Interviewer: A loop proline, with an arginine right beside it, marks this site on arsenate reductase from Flavobacteriales. The binder is a 71-residue helical minibinder.

The target sequence is: MELKSKQYSLLHNPRCKTSREGLEFLKSKRIEFDTILYLKNKLSKREIEILIDKSGLKPINLIRKQEKIWKELFEPKLLSKNEIIQAIFDHPKLMQRPFFISKTKAILANPPEECLKILLH

The starting design is: SYSHLSKEERRAYLAELAQLYKKMGDESIQFFLDVLRHPEKFSEEKVRLFEKASGQPPDIIELIRQVLADQ

Backbone model:
Amino acid sequence: MELKSKQYSLLHNPRCKTSREGLEFLKSKRIEFDTILYLKNKLSKREIEILIDKSGLKPINLIRKQEKIWKELFEPKLLSKNEIIQAIFDHPKLMQRPFFISKTKAILANPPEECLKILLH
Amino acid sequence: SYSHLSKEERRAYLAELAQLYKKMGDESIQFFLDVLRHPEKFSEEKVRLFEKASGQPPDIIELIRQVLADQ
């Protein structure tokens, strides 16, 4: 991950209501964070791997399985971690969002209140 | 729904979205700016055409409609 000026980052898609709700929740709590527009500034494969590791989620659970691209190109295949990373790299819209990220953890902020878990640990 | 916000808050929210859309390079930014600058020049037909052309989600289209109705 690139060095950030703030302790936290939010992986954000402004077109996505759930992502906007996470953004507004963090602002309402006056939590300082950097906004990463991951559809404009793509994550590298290494950054996606770090995200998976920080999240503690099974790699498949970072995928938005309802996406047309997922259903057309990947279902019903069982993908390895590296194949999930590649799929997200090639198709960033597949990634669950928004992710709220610290140095050590990443939380899927859906519902938005989940963000607060990052502050407890 | 944006009905719980004041009209000033709805405009501010749309302006904030425009800033993020600018950073993303999203073509929809110009429509957002035009709504903020010249809301009197917009009809429901223009909003419907924008919705179809841009693919913006329904809640963003509703925000635009409420900003226009506030005039």

How should we read the results?

Designer: Every structure and outcome here is a model prediction, so experiments might show something different.

Interviewer: Would you expect Tyr13→Phe, Glu16→Leu and Asp26→Asn together to help this binder engage the target?

Designer: No, they are predicted to hinder it. On the binder's first helix, Tyr13 rests against target Glu24 and Glu16 pairs with target Lys27, while Asp26 in the next loop forms a salt bridge with target Arg15. The mutant has no reliable pose. Losing both acids may matter, but the swaps can't be separated.

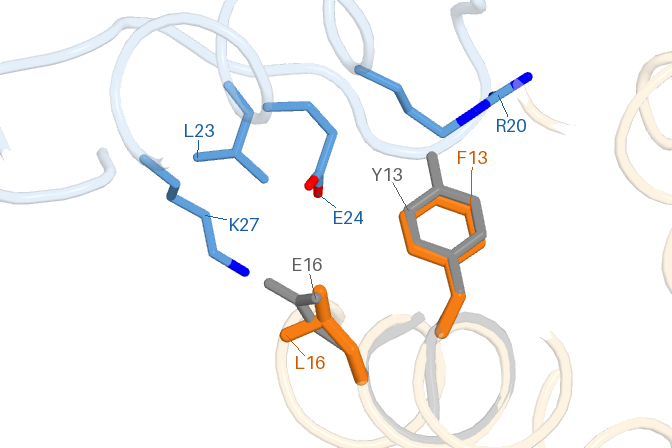
Tyr13→Phe and Glu16→Leu are overlaid on the earlier pose, with old side chains gray, new ones orange, and target Arg20, Leu23, Glu24 and Lys27 blue. Only one of the repeated predictions is pictured each time, with dashes for its possible hydrogen bonds; some don't hold up in repeat predictions, and the text doesn't count them.

Interviewer: Tell me whether Lys23→Asp affects binding.

Designer: It doesn't appear to in the prediction. Either side chain at this first-helix position only grazes target Leu37 and Lys40, which may be why reversing the charge matters little. The starting sequence remains the working design.

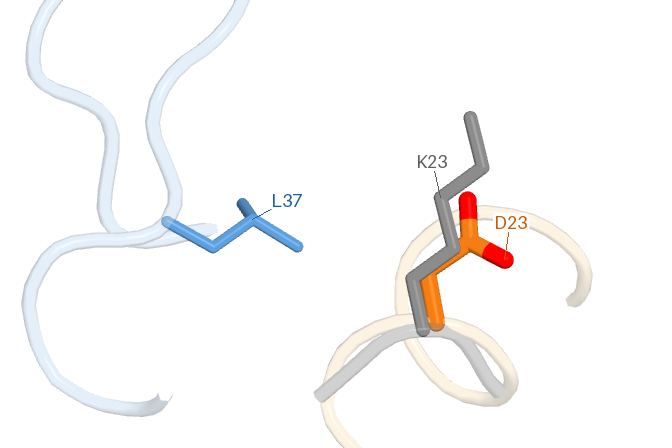
Lys23→Asp is shown beside target Leu37.

Interviewer: Is Leu20→Phe likely to hurt the interaction?

Designer: No, it is predicted to help. Leucine on the first helix meets only target Pro14. Phenylalanine keeps that contact and reaches target His12, Leu23, Thr35 and Leu37, so the broader ring probably covers this largely nonpolar patch more fully. Phe20 joins the working design.

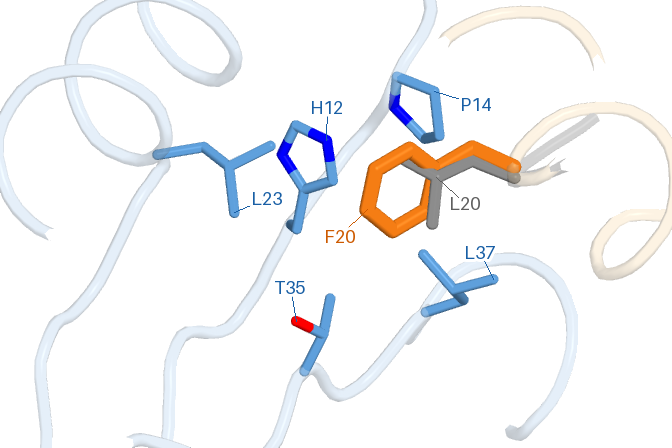
Leu20→Phe is shown among target His12, Pro14, Leu23, Thr35 and Leu37.

Interviewer: Relative to the working design, would Lys23→Tyr raise or lower binding?

Designer: Lower it sharply, by the prediction. Binder Lys23 now lies against target Leu37, and with tyrosine the complex can't be placed with confidence. A bulky ring may fit poorly here, so lysine stays.

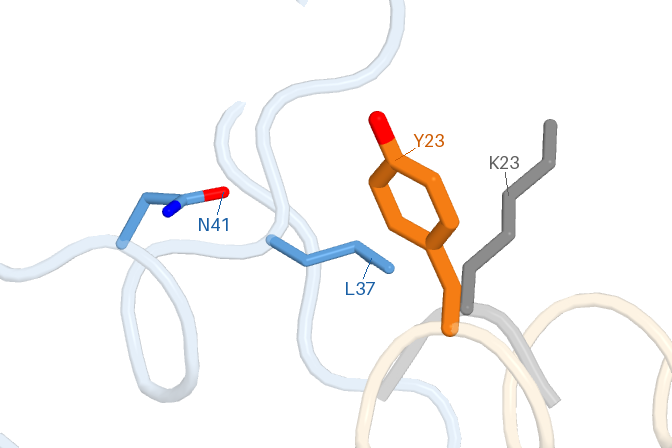
Lys23→Tyr is shown near target Leu37 and Asn41.

Interviewer: Tighter or looser binding after Lys23→Glu, Ile29→Ala and Gln56→Thr?

Designer: Much tighter, as modelled, and all three are kept. Binder Glu23 still leans on target Leu37. Position 29 in the second helix has no steady contact before or after, and loop position 56 gives up a faint touch on target Arg15. Elsewhere, binder Met24 gains target Leu39 and binder Asp26 adds packing against Arg15, while binder Ser54 loses its backbone hydrogen bond to that arginine. The interface may have resettled, but no single swap can take the credit.

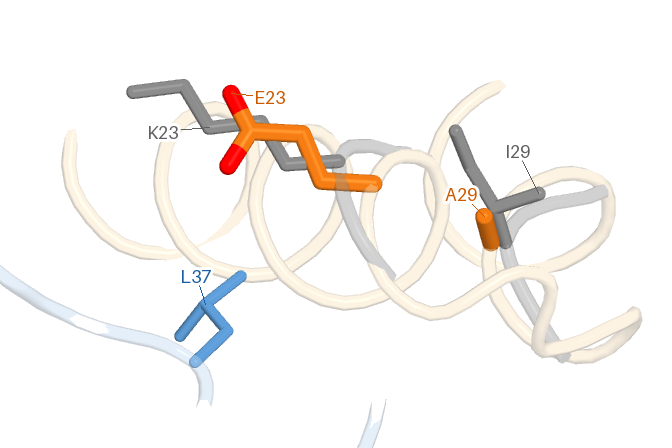
Lys23→Glu and Ile29→Ala are shown with target Leu37.

Interviewer: Would you expect Asp59→Glu to help engagement?

Designer: No, it is expected to hinder it severely. Asp59, on the binder's fourth helix, sits against target Lys17 and forms a salt bridge with target Arg20. Glutamate keeps the charge yet yields no dependable pose, suggesting that side-chain length matters here. Asp59 stays.

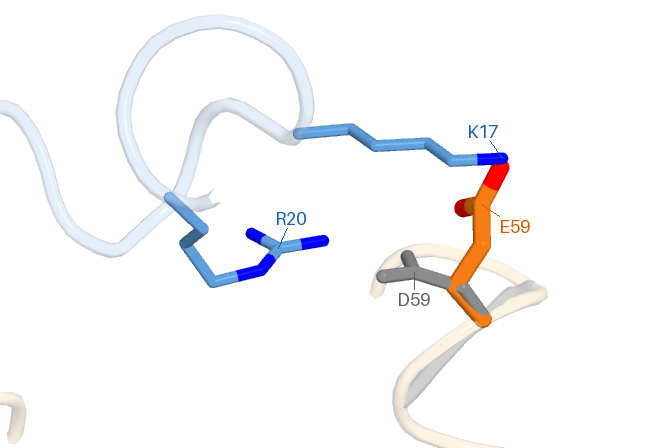
Asp59→Glu is overlaid on the earlier pose beside target Lys17 and Arg20.

Interviewer: Tell me whether Tyr13→Ile, Met24→Glu and Asp59→Glu affect binding.

Designer: They seem to: predicted binding weakens greatly, and the pose is uncertain. Met24, on the binder's first helix, nestles against target Pro14, Leu37 and Leu39, unpromising company for a charge. But Asp59→Glu is already damaging alone, so the cost of the other swaps is unknown.

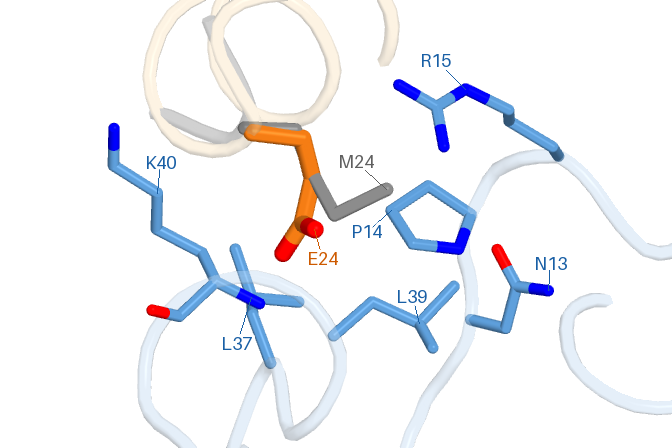
Met24→Glu is overlaid on the earlier pose near target Pro14, Arg15, Leu37 and Leu39.

Interviewer: Are Glu16→Gln, Met24→Glu and Gly55→Asp likely to hurt?

Designer: Yes, badly, according to the prediction, and no clear pose emerges. The mutant removes the charge facing target Lys27 and again puts an acid by the target's leucines. Binder Gly55 has no steady target contact, though its loop might need glycine's flexibility. Any of these could contribute.

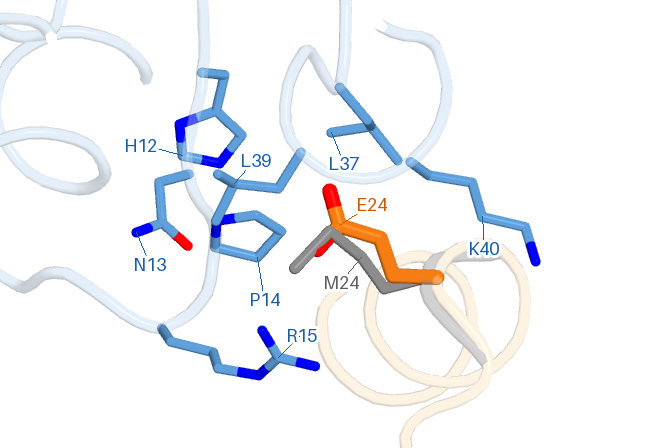
Met24→Glu is laid onto the earlier pose near target His12, Pro14, Leu37 and Leu39.

Interviewer: Would Tyr13→Thr, Tyr21→His and Glu23→Pro raise or lower binding against the working design?

Designer: Lower it greatly, as computed. All three sit on the binder's first helix, where Tyr13 contacts target Glu24, Tyr21 covers target Pro14 and Arg15, and Glu23 meets target Leu37. Smaller side chains may lose packing and proline may distort the helix, but there is no trustworthy pose to check.

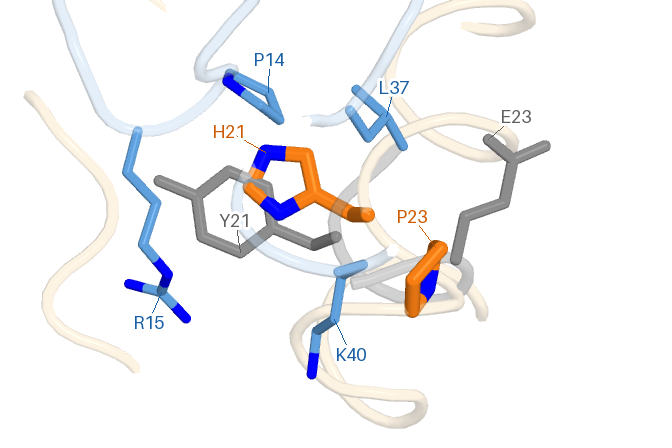
Glu23→Pro and Tyr21→His are shown with target Pro14, Arg15, Leu37 and Lys40.

Interviewer: Tighter or looser after Tyr13→Asp and Leu17→Gln?

Designer: Far looser in the prediction, with no settled pose. Aspartate would bring a negative charge toward target Glu24, where the tyrosine rests. Binder Leu17, one helical turn along, only brushes target Arg20 but might support the fold. Repulsion and poorer internal packing are both plausible.

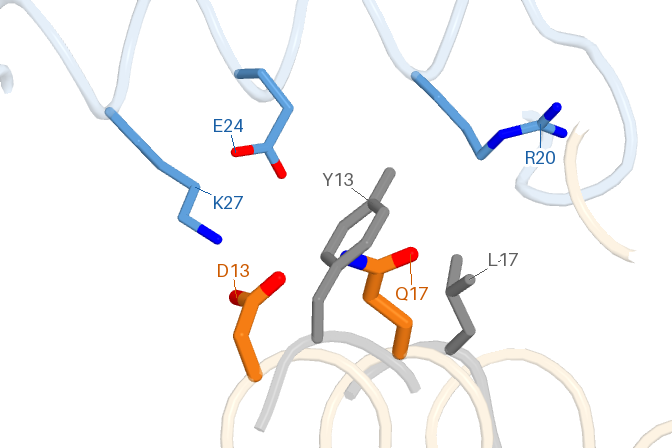
Leu17→Gln and Tyr13→Asp are overlaid on the earlier pose near target Arg20, Glu24 and Lys27.

Interviewer: Would you expect Glu23→Asp with Asp59→Pro to help?

Designer: No, predicted engagement falls steeply, leaving the placement uncertain. The first swap shortens the side chain on target Leu37, and the second removes the acid paired with target Arg20. Aspartate is tolerated at binder position 23 in an earlier mutant, so I suspect the proline, though it isn't tested alone.

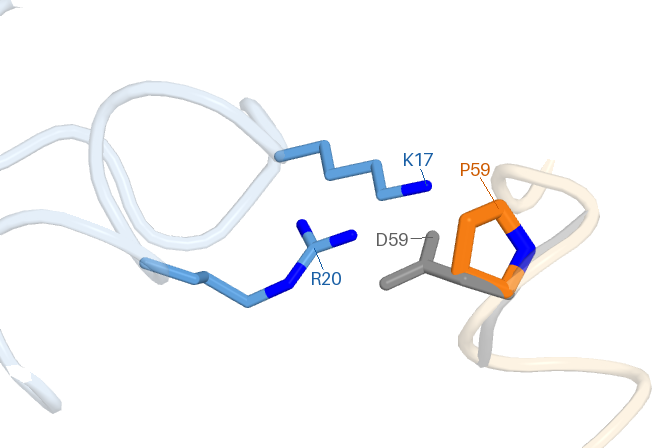
Asp59→Pro is laid onto the earlier pose beside target Lys17 and Arg20.

Interviewer: Tell me whether Tyr13→His, Asp26→Tyr and Ile60→Gln affect binding.

Designer: They seem to: modelled binding is far weaker, without a reliable pose. The ring against target Glu24 shrinks, the acid paired with target Arg15 disappears, and fourth-helix Ile60, which lies against target Arg20, turns polar. The blame can't be divided among them.

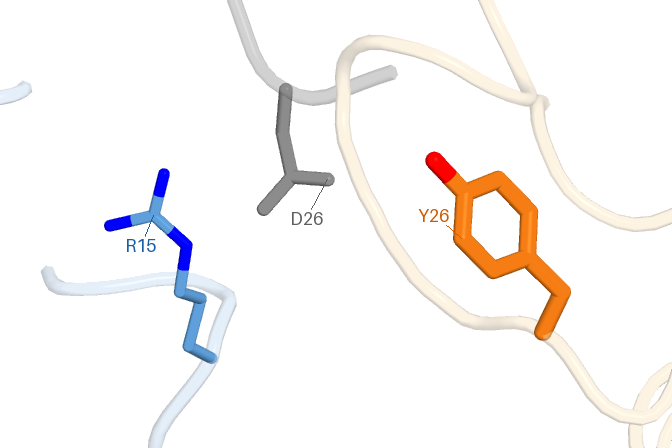
Asp26→Tyr is overlaid on the earlier pose beside target Arg15.

Interviewer: Is Ile60→Gln alone likely to hurt?

Designer: Yes, the predicted loss is large, and the binder finds no convincing position. Arginine has a hydrocarbon stretch below its charged tip, and isoleucine probably gives target Arg20 a nonpolar surface to lie on. Flexible, polar glutamine seems a poor substitute, so Ile60 stays.

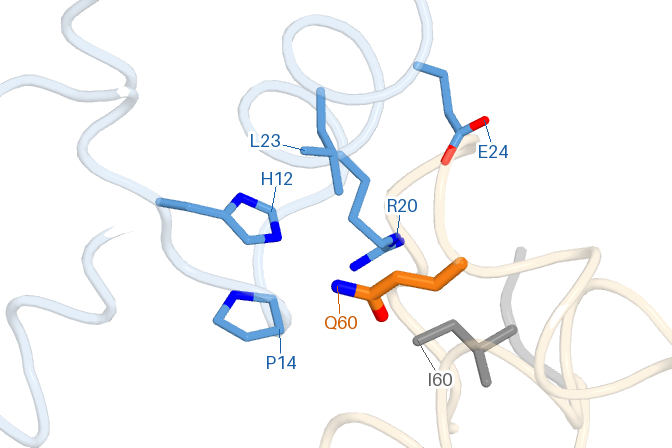
Ile60→Gln is overlaid on the earlier pose near target Pro14, Arg20 and Leu23.

Interviewer: Would Glu16→Phe, Asp26→Gln and Ile60→Tyr raise or lower binding?

Designer: Lower it a great deal, the prediction says. Neither phenylalanine nor glutamine can keep the salt bridges to target Lys27 and Arg15, and tyrosine may crowd target Arg20. With the pose unresolved, those remain inferences from the old contacts.

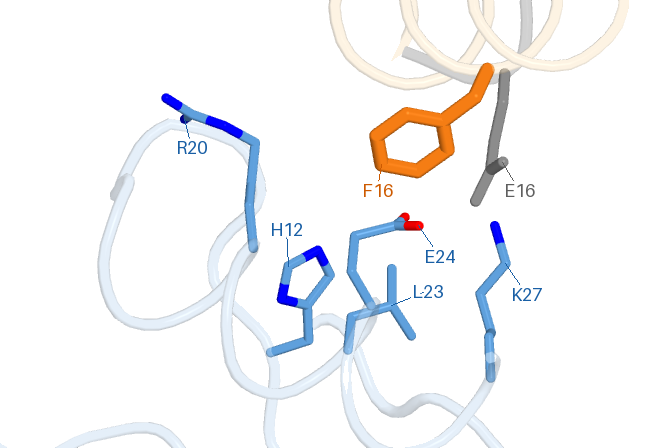
Glu16→Phe is laid onto the earlier pose near target Leu23, Glu24 and Lys27.

Interviewer: Tighter or looser after Tyr13→Trp, Met24→Tyr and Ile60→Tyr?

Designer: Much looser, as modelled, with no dependable pose. Each swap enlarges a side chain already touching the target: position 13 at target Glu24, position 24 at target Pro14 and the nearby leucines, and position 60 at target Arg20. One or more of the rings may lack room.

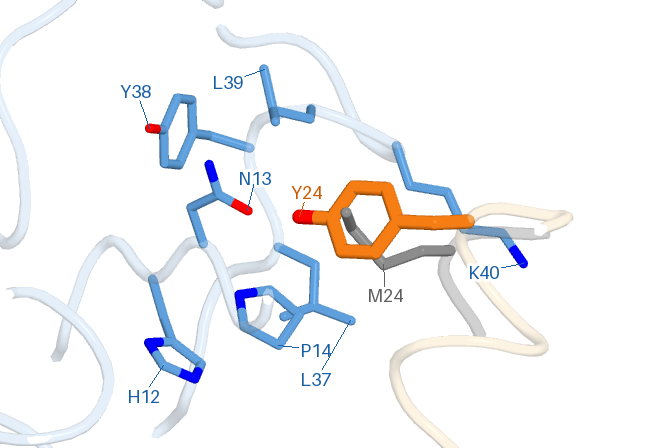
Met24→Tyr is shown near target Pro14, Leu37, Tyr38 and Leu39.

Interviewer: Would you expect Tyr2→Phe and Pro58→Ala to help?

Designer: Yes, they are predicted to help, and both enter the working design. Neither position 2, in the binder's opening loop, nor position 58, in its fourth helix, steadily touches the target before or after. Binder Met24 even loses target Leu39. The contacts don't explain this gain.

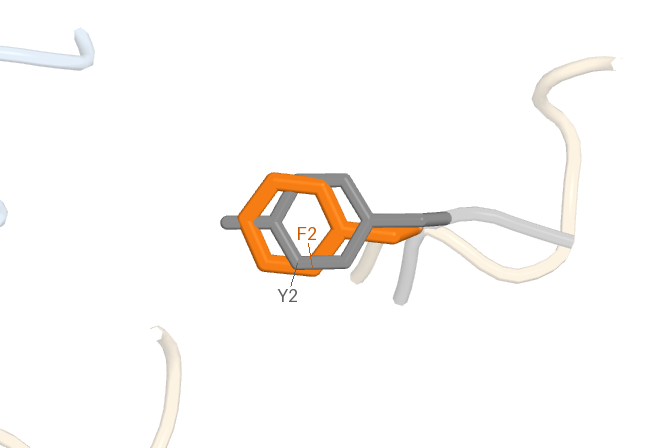
Tyr2→Phe is shown with no target residue close enough to draw.

Interviewer: Tell me whether Asp26→Ser affects binding.

Designer: It seems to: predicted binding weakens. The loop aspartate forms a salt bridge with target Arg15, whereas serine hardly reaches it. A short, neutral side chain probably can't replace that attraction, so Asp26 stays.

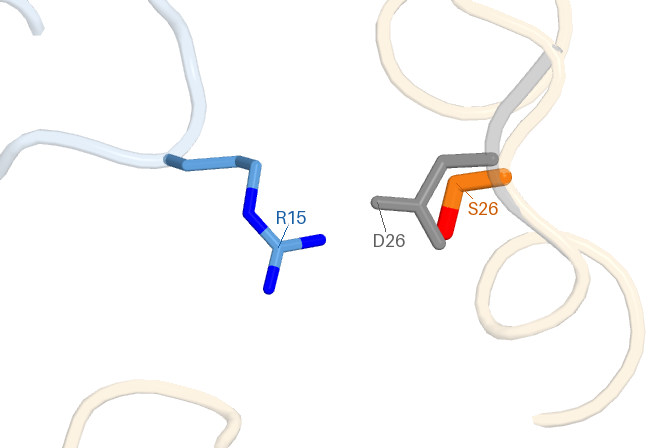
Asp26→Ser is shown beside target Arg15.

Interviewer: Is Phe20→Tyr likely to hurt?

Designer: No, the computed interaction stays about the same. Tyrosine keeps target Pro14, Leu23, Thr35 and Leu37 but loses His12. The ring seems to do the work, with no net benefit from the hydroxyl, and the working design keeps phenylalanine.

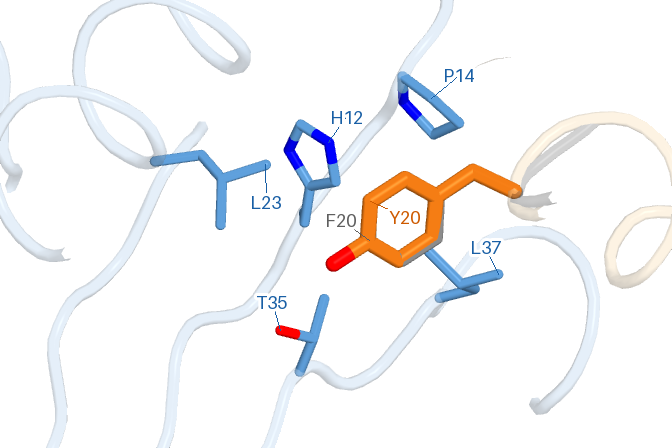
Phe20→Tyr is shown among target His12, Pro14, Leu23, Thr35 and Leu37.

Interviewer: Relative to the working design, would Glu16→Tyr raise or lower binding?

Designer: Lower it sharply, by the prediction. Tyrosine removes the like-charge approach to target Glu24 and adds packing on target Leu23. However, the salt bridge to target Lys27 becomes a hydrogen bond, and binder Met24 trades a contact with target Arg15 for one with Leu39. The charge pair may be worth more than the new packing, so Glu16 stays.

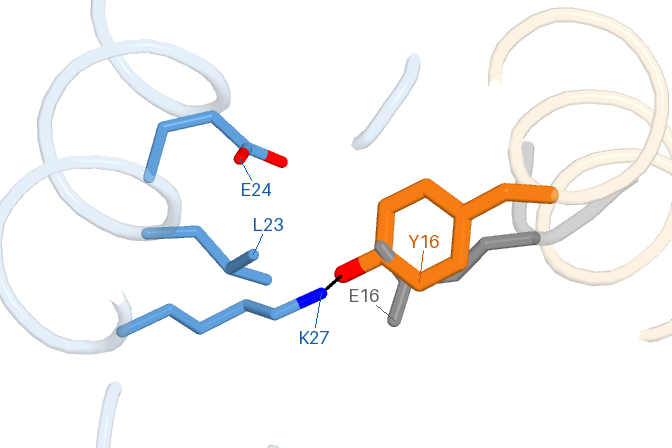
Glu16→Tyr is shown with target Leu23, Glu24 and Lys27.

Interviewer: Which design comes out best overall?

Designer: The one carrying Tyr2→Phe, Leu20→Phe, Lys23→Glu, Ile29→Ala, Gln56→Thr and Pro58→Ala. It is predicted to bind far better than the start, with a confidently modelled interface.

Its sequence is: SFSHLSKEERRAYLAELAQFYKEMGDESAQFFLDVLRHPEKFSEEKVRLFEKASGTPADIIELIRQVLADQ

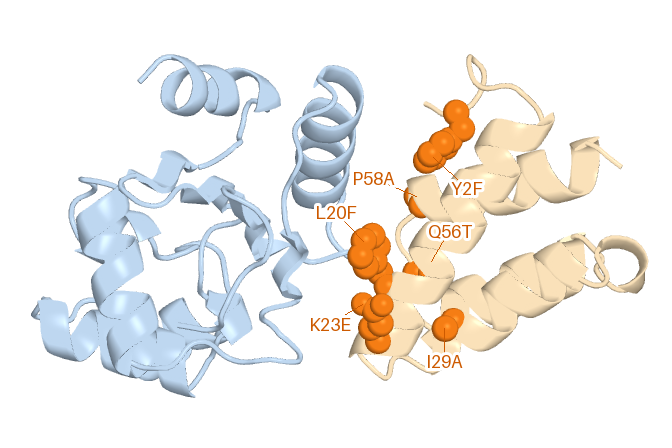
The whole final complex shows the target in pale blue and the binder in pale orange, with side chains that differ from the start as orange spheres.

Interviewer: What does this target want from a binder?

Designer: The predictions favor nonpolar packing around target Pro14, with acids meeting the nearby positive charges. Binder position 20 does best with an aromatic ring, phenylalanine or tyrosine, reaching target Leu23, Thr35 and Leu37. Binder Tyr21 and Met24 cover target Pro14 and Arg15, while binder Tyr13 and Glu23 rest on target Glu24 and Leu37 respectively, though no mutant isolates the contribution of these four residues.

They also favor binder Glu16 for target Lys27, binder Asp26 for target Arg15, and the short binder Asp59 for target Arg20, with nonpolar Ile60 alongside. They argue against tyrosine at binder position 16 or 23, serine at 26, a longer acid at 59 and polar glutamine at 60. Charge or extra bulk at binder position 24 also looks risky, although that evidence comes only from combined swaps.